User: Which surface of the target, a phage gp6-like head-tail connector protein from Ruminococcus, does this nanobody cover?

Target: MQQALFEEVKNQLNITWSDEATDRKINSIIARAIGVLNGYAGQVLDINVDENINGDAQLLIDCCRYIYNDCFEDFEKNYHSQLFALRARCQIEEMSGGSV

Starting nanobody: QVQLVESGGGSVQAGGSLRLSCAASGSTDGIYIMGWFRQAPGKEREGVAALYYDDGKTYYADSVKGRFTVSLDNAKNTVYLQMNSLKPEDTALYYCAAIIQSPYGGGGYLDEIYWGQGTQVTVSA

Here is the predicted structure of the unmutated complex.
């Protein structure tokens, strides 16, 4: 759900205020981060931010933090293993079961 | 914190067999997937076979299903790829990979991947 993701991104960025410019900036950052992660995954990810934030959602939020702080170049270096784990898992999910 | 050591690559004629091994050592508690990937020259790396640790289910690319078998020796933390009925199209650099769920603050996890150095498999017509 986009609103729940928006609120969780603001929460982890310690943004406690709301105005039109801030909200547009955060929504733009989220859209960019989704594009980045979908690019690595090779598919559209199902992001879930319910009470228990799953690993893909946390990776997205961390990407948003780096973009927000003008540090995106460091995100890809620092999260190299996590991004390629995402890609590898998605490649495996495209394969068919064999042990049956 | 995980090291993967691969062995078993080599050259073989079409129709032959090879067995690849990948021994995992270090902090292996969080491994939940071990898999084999391959990359032929000029192509993207592709998944070949994978094994999930928790339920033992295995998955295969359509191009290798029925010819390749992935298995785990849990006591040795070693995953194997038995490759039978090899074809020239199977020629590639084969990589072992381990996907680890690493703890992240607040009770969640982030996945990390570790790769071996790769072992060359060459299949002659």
């Amino acid at each position: 759900m986009q609103q729940a993701l928006f609120e969780e991104v603001k929460n982890q960025l310690n943004i406690t205020w709301s105005d039109e410019a801030t909200d547009r900036k955060i929504n733009s950052i989220i859209a960019r981060a989704i594009g980045v992660l979908n690019g690595y995954a090779g598919q559209v990810l199902d992001i879930n931010v319910d009470e228990n934030i799953n690993g893909d959602a946390q990776l997205l939020i961390d990407c948003c933090r780096y973009i927000y702080n003008d540090c995106f170049e460091d995100f890809e270096k620092n999260y190299h293993s996590q991004l390629f784990a995402l890609r590898a898992r998605c490649q495996i999910e495209e394969m068919s079961g064999g042990s049956v | 914190q995980v090291q993967l050591v691969e062995s078993g690559g080599g050259s073989v004629q079409a129709g032959g067999s090879l067995r690849l091994s990948c021994a995992a050592s270090g902090s292996t508690d969080g491994i939940y997937i071990m898999g084999w990937f391959r990359q032929a020259p000029g192509k993207e790396r592709e998944g070949v076979a994978a094994l999930y640790y928790d339920d033992g289910k295995t998955y295969y690319a359509d191009s290798v299903k029925g010819r390749f078998t992935v298995s785990l020796d849990n006591a040795k933390n070693t995953v194997y790829l038995q490759m039978n009925s090899l074809k020239p199209e199977d020629t590639a650099l084969y990589y072992c990979a381990a996907i680890i769920q690493s703890p992240y603050g607040g009770g969640g996890y982030l996945d990390e991947i570790y790769w071996g150095q790769g072992t060359q498999v060459t299949v002659s017509a």

Model: It covers the target's helical face from S81 to I92, the following stretch through G98, and a neighbouring patch at Q58, L59 and D62. The binder's CDR3 lies across the helices, while CDR2 and the framework meet I92 and pair backbones with S96 and G98. Numbering is sequential along each chain, not an antibody scheme. All structures and binding outcomes here come from computed models of the interface, not measurements.

User: What do the binder mutations Y59→W in CDR2 and Y104→S in CDR3 do?

Model: Together they are predicted to be neutral. The ring at 59 trades target G97 for I92 and E93, keeping M95 and S96. Serine still touches target Q58 but loses tyrosine's hydrogen bond to target D62. Gains and losses may cancel, and the starting design remains the parent, the best design so far.

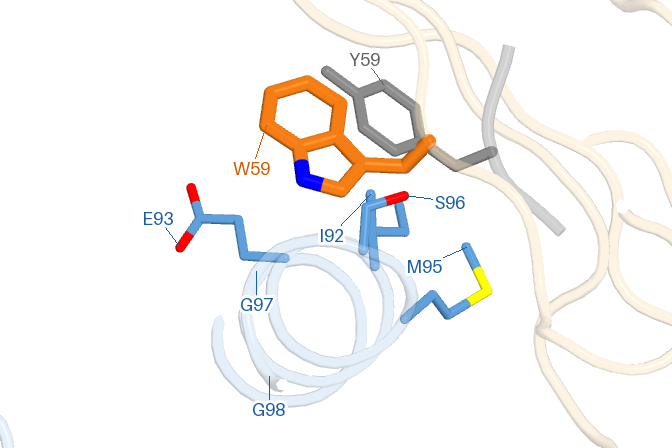
Y59→W beside target I92, E93, M95 and S96, with the old side chain gray, the new one orange and target residues blue. Dashes in these pictures mark polar contacts in a single prediction; the description keeps to bonds found in a majority of the models.

User: How about E112→D with I113→R, both in CDR3?

Model: Predicted affinity decreases sharply. In the parent, E112 hydrogen-bonds to target Q82, while I113 rests against target S81, F84 and A85 and bonds to S81 through its backbone. The variant has no reliable pose. A shorter acid and a charge on a largely nonpolar patch are both plausible causes.

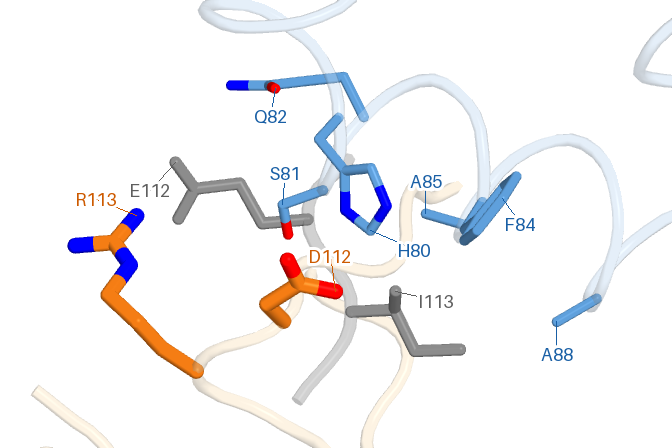
E112→D and I113→R near target S81, Q82, F84 and A85, with the variant laid onto the parent's pose.

User: And I99→T with D111→G, in the same loop?

Model: This design is expected to be a much weaker binder. I99 lies against target A88 and R89, and D111 forms a salt bridge with that arginine. The mutations remove nonpolar bulk and a charge, but no dependable pose emerges to show which matters.

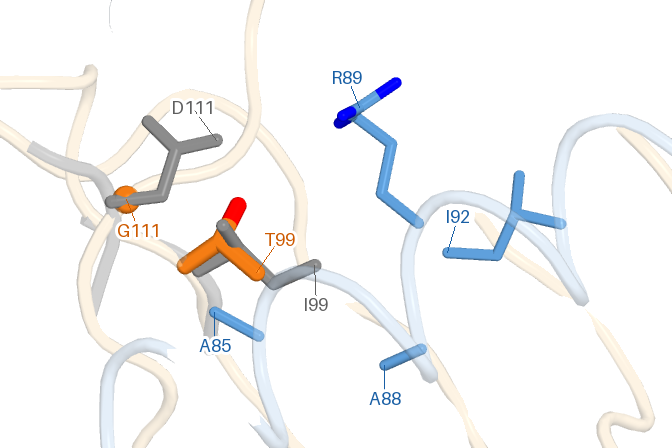
I99→T and D111→G near target A88 and R89, with the variant laid onto the parent's pose.

User: What about K57→Y in CDR2 with E112→M?

Model: The pair is predicted to be strongly deleterious. K57 has no lasting target contact, whereas methionine cannot reproduce E112's hydrogen bond to target Q82. That casts suspicion on 112, although the mutations come together and the pose is uncertain.

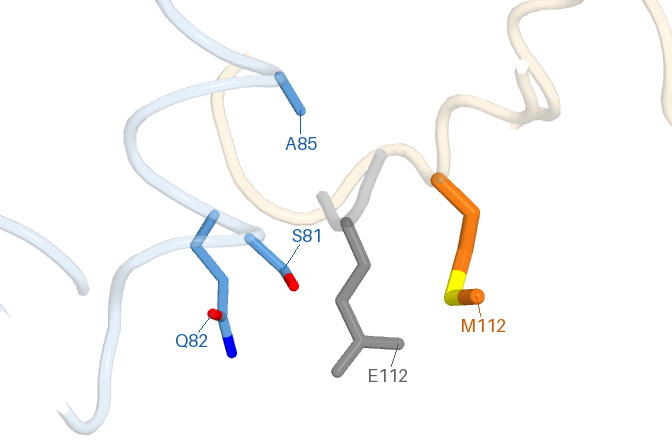
E112→M beside target S81, Q82 and A85.

User: Suppose I33→M in CDR1 accompanies I113→Y?

Model: Predicted affinity decreases steeply. I33 only grazes target I92, while I113 sits against target S81, F84 and A85. A tyrosine ring may be too bulky there, but without a trustworthy pose neither mutation can be singled out.

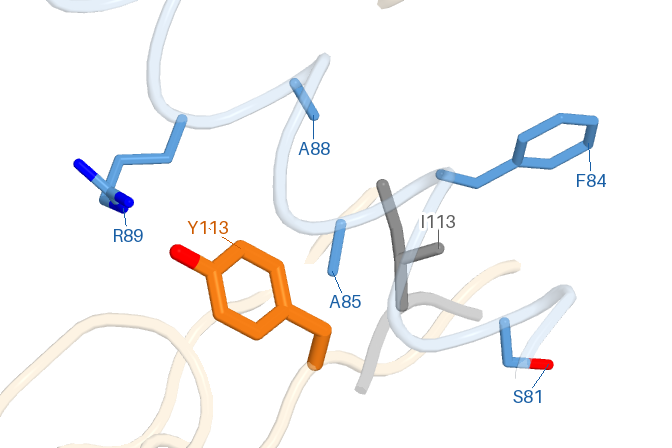
I113→Y beside target S81, F84, A85 and A88.

User: What does E112→Q do alone?

Model: It is predicted to be highly deleterious. Glutamine loses the hold on target Q82, and contacts from binder I99 to target R89 and binder L110 to target L59 disappear too. Since glutamine is similar in size and can also hydrogen-bond, glutamate's charge may matter, perhaps by positioning the loop. The parent stays unchanged.

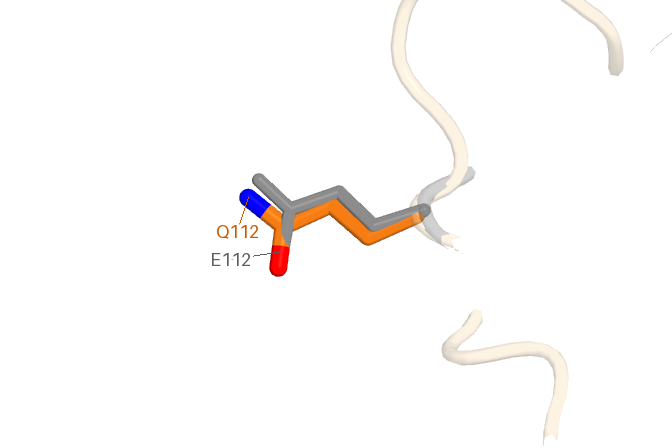
E112→Q, with the parent laid onto the new pose and no target residue close enough to draw.

User: And I113→K alone?

Model: A much weaker binder is expected. The nanobody adopts a different pose, with lysine leaving target S81, F84 and A85 for a hydrogen bond to Q91, a salt bridge with E94 and contact with M95. The original patch apparently suits a nonpolar side chain, and the new polar contacts do not compensate.

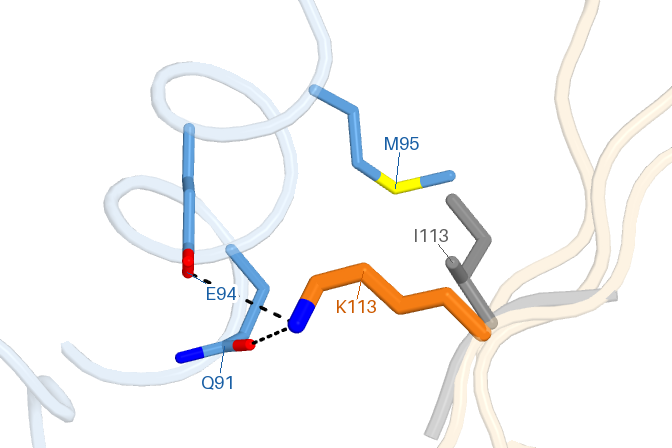
I113→K near target Q91, E94 and M95, with the parent laid onto the new pose.

User: How does I99→Q fare?

Model: Predicted affinity decreases greatly, and no convincing pose remains. Isoleucine offers a branched, nonpolar surface to target A88 and R89. A polar amide probably fits this spot poorly, which would also agree with the threonine design.

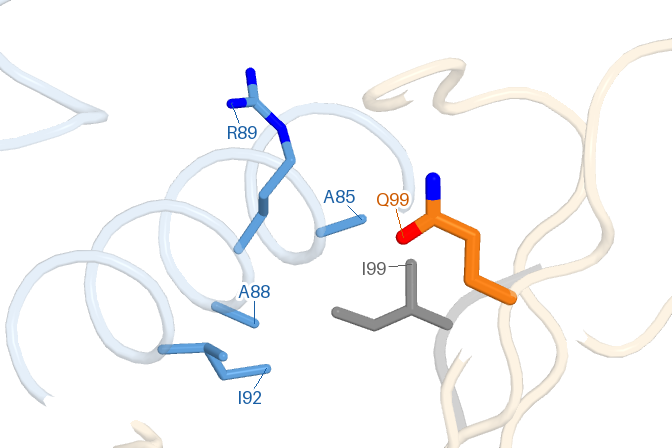
I99→Q beside target A85, A88, R89 and I92.

User: What happens with I33→T and Y52→A, in CDR1 and CDR2?

Model: The combination is predicted to be severely deleterious. In the parent, Y52 leans on target I92 and I33 brushes it. Shrinking both may uncover that hydrophobic side chain, though the variant's pose is too uncertain to confirm this.

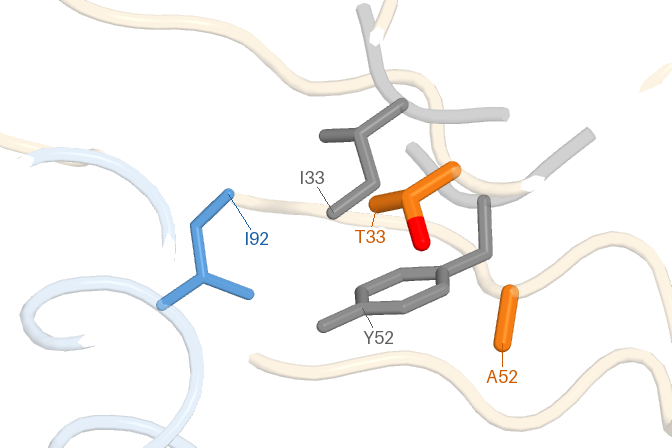
I33→T and Y52→A beside target I92.

User: And E112→N with I113→W?

Model: This is expected to be a weaker binder. Asparagine loses target Q82, and tryptophan keeps target A85 but leaves S81 and F84 for A88, R89 and I92. The pose shifts, and binder I99 loses its contacts. The large ring seems to be accommodated by rearranging the interface, but why the loss is milder than with E112→Q is unclear.

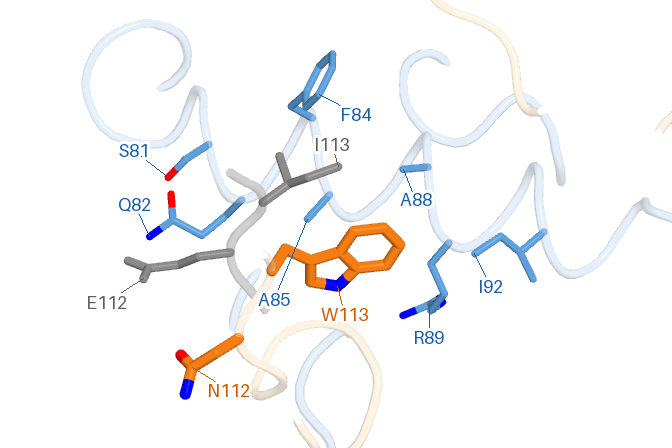
E112→N and I113→W near target Q82, F84, A85, A88, R89 and I92.

User: What about Y104→K with G107→N, both in CDR3?

Model: Predicted affinity increases. Lysine keeps the contact with target Q58, replaces tyrosine's hydrogen bond to target D62 with a salt bridge, and hydrogen-bonds to target Y79, despite the like charge of target R65 nearby. Asparagine only skims target E51 and I53, where glycine had no steady contact. The salt bridge is the likelier explanation, though neither mutation is tested alone. This design becomes the parent, and its D111 lies near another acid, target D56.

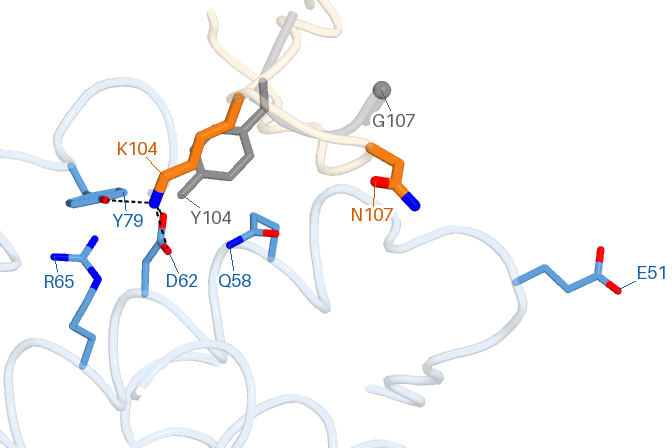
Y104→K and G107→N near target E51, Q58, D62, R65 and Y79.

User: What does I113→L do to this parent?

Model: It is predicted to be neutral. Leucine keeps the backbone hydrogen bond to target S81 and the packing against F84 and A85, and reaches A88. An aliphatic side chain of the same size seems to serve equally well. The parent retains isoleucine.

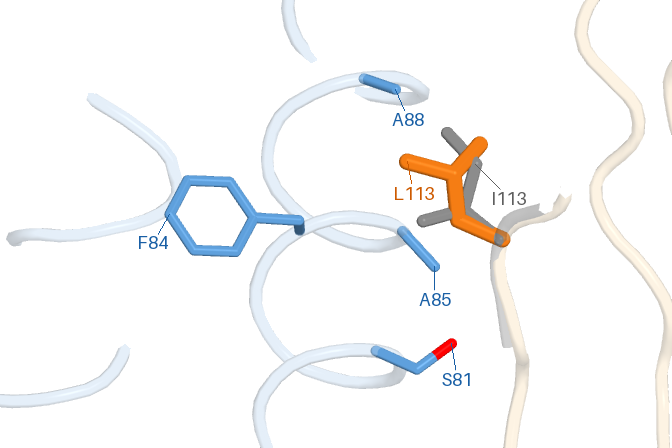
I113→L beside target S81, F84, A85 and A88.

User: And G108→E, in CDR3?

Model: Predicted affinity is essentially unchanged. Glutamate makes fuller contact with target I53 and Q58 than glycine does, but approaches the negative charge of target E8. Packing and repulsion may offset each other, and glycine stays.

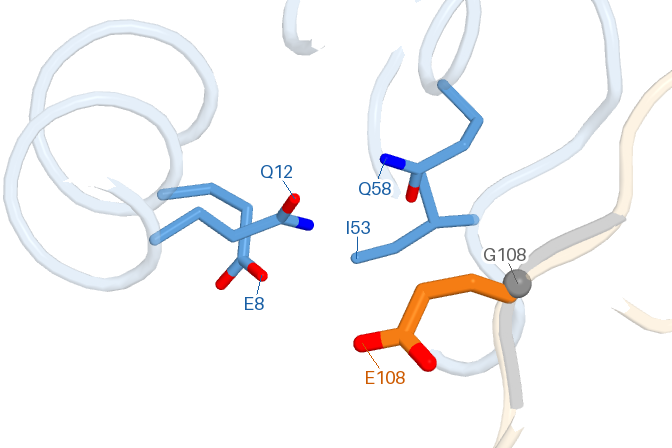
G108→E near target E8, Q12, I53 and Q58.

User: How about D111→A?

Model: The mutation is predicted to be beneficial. Alanine only lightly touches target N54, S81, Q82 and A85, but removes the charge near target D56, so relief of repulsion is a reasonable inference. Binder Q101 gains a hydrogen bond to the backbone of target I53. Binder Y52 gains one to target E93, though that also appears in the neutral designs. The starting design's salt bridge to target R89 is evidently dispensable here, and A111 joins the parent.

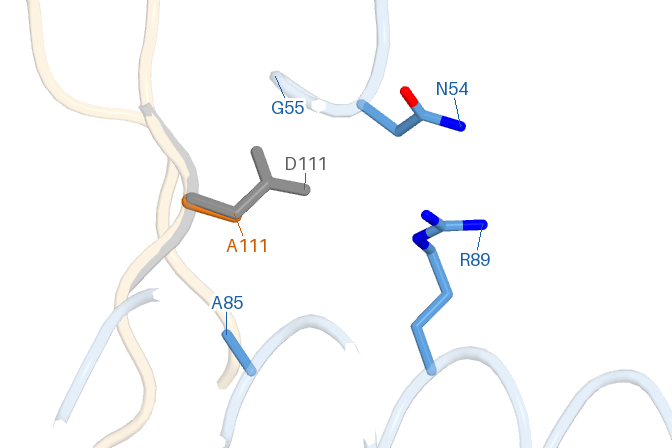
D111→A near target N54, G55, A85 and R89.

User: What do G108→I and E112→P do?

Model: They are expected to give a far weaker binder. Isoleucine merely grazes target N54 and G55, much as glycine grazed N52 and Q58. Proline loses the bond to target Q82 and restricts the backbone. The pose shifts, and binder I33, Y52 and Y59 lose contacts with target R89, E93 and I92, respectively. Losing glutamate is the likely cause, given E112→Q, though isoleucine may contribute.

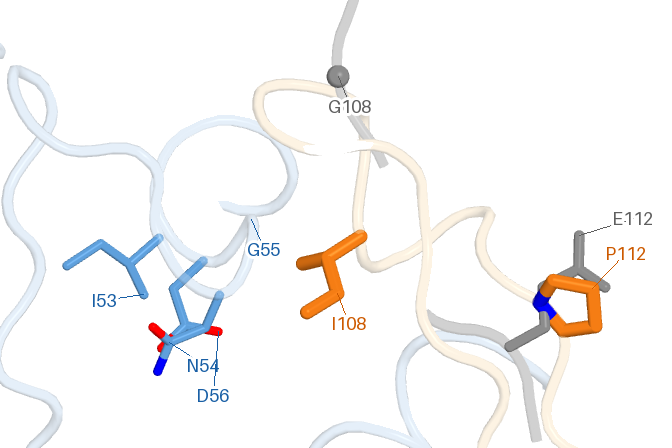
G108→I and E112→P near target I53, N54, G55 and D56, with the parent laid onto the new pose.

User: And K104→L with I113→V?

Model: Predicted affinity decreases substantially. Valine preserves isoleucine's contacts, while leucine keeps target Q58 but forfeits the salt bridge to target D62. That points toward 104. However, the earlier serine design also lacks a bond to target D62 and is neutral against its own parent, so valine's smaller size may matter too. Neither mutation is kept.

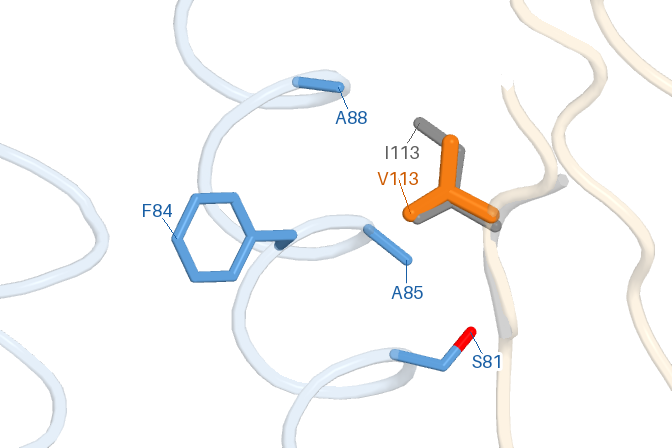
I113→V beside target S81, F84, A85 and A88.

User: Which design is best overall, and what does this target want?

Model: The best carries Y104→K, G107→N and D111→A. It has a confidently modelled interface and is expected to be a stronger binder than the start.

Final nanobody: QVQLVESGGGSVQAGGSLRLSCAASGSTDGIYIMGWFRQAPGKEREGVAALYYDDGKTYYADSVKGRFTVSLDNAKNTVYLQMNSLKPEDTALYYCAAIIQSPKGGNGYLAEIYWGQGTQVTVSA

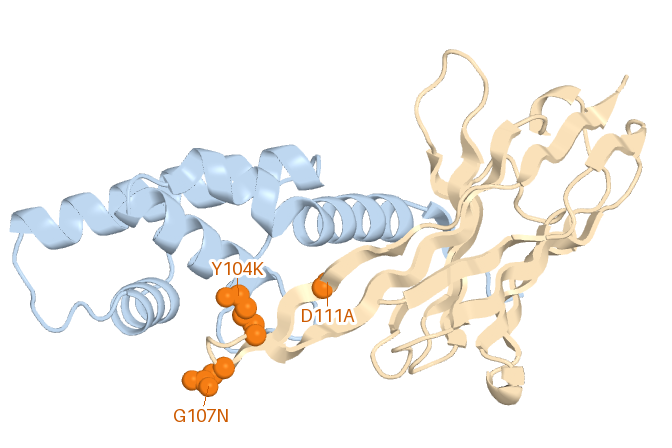
The final complex, with the target pale blue, the binder pale orange and the side chains at 104, 107 and 111 as orange spheres.

The predictions favor glutamate at binder 112 facing target Q82, isoleucine or leucine at 113 against target F84 and A85, and isoleucine at 99 against target R89. They favor lysine at 104 beside target D62, as tested together with N107, and alanine over an acid at 111 near target D56. The best design also keeps nonpolar and aromatic cover around target I92 from binder F37, A50 and Y59, and backbone pairing from binder T58 and Y60 to target G98 and S96.

They disfavor replacing E112, even conservatively, putting polar residues at 99, and shrinking I33 and Y52 together. At 113, they argue against a positive charge and, less certainly because those designs carry other mutations, a large ring.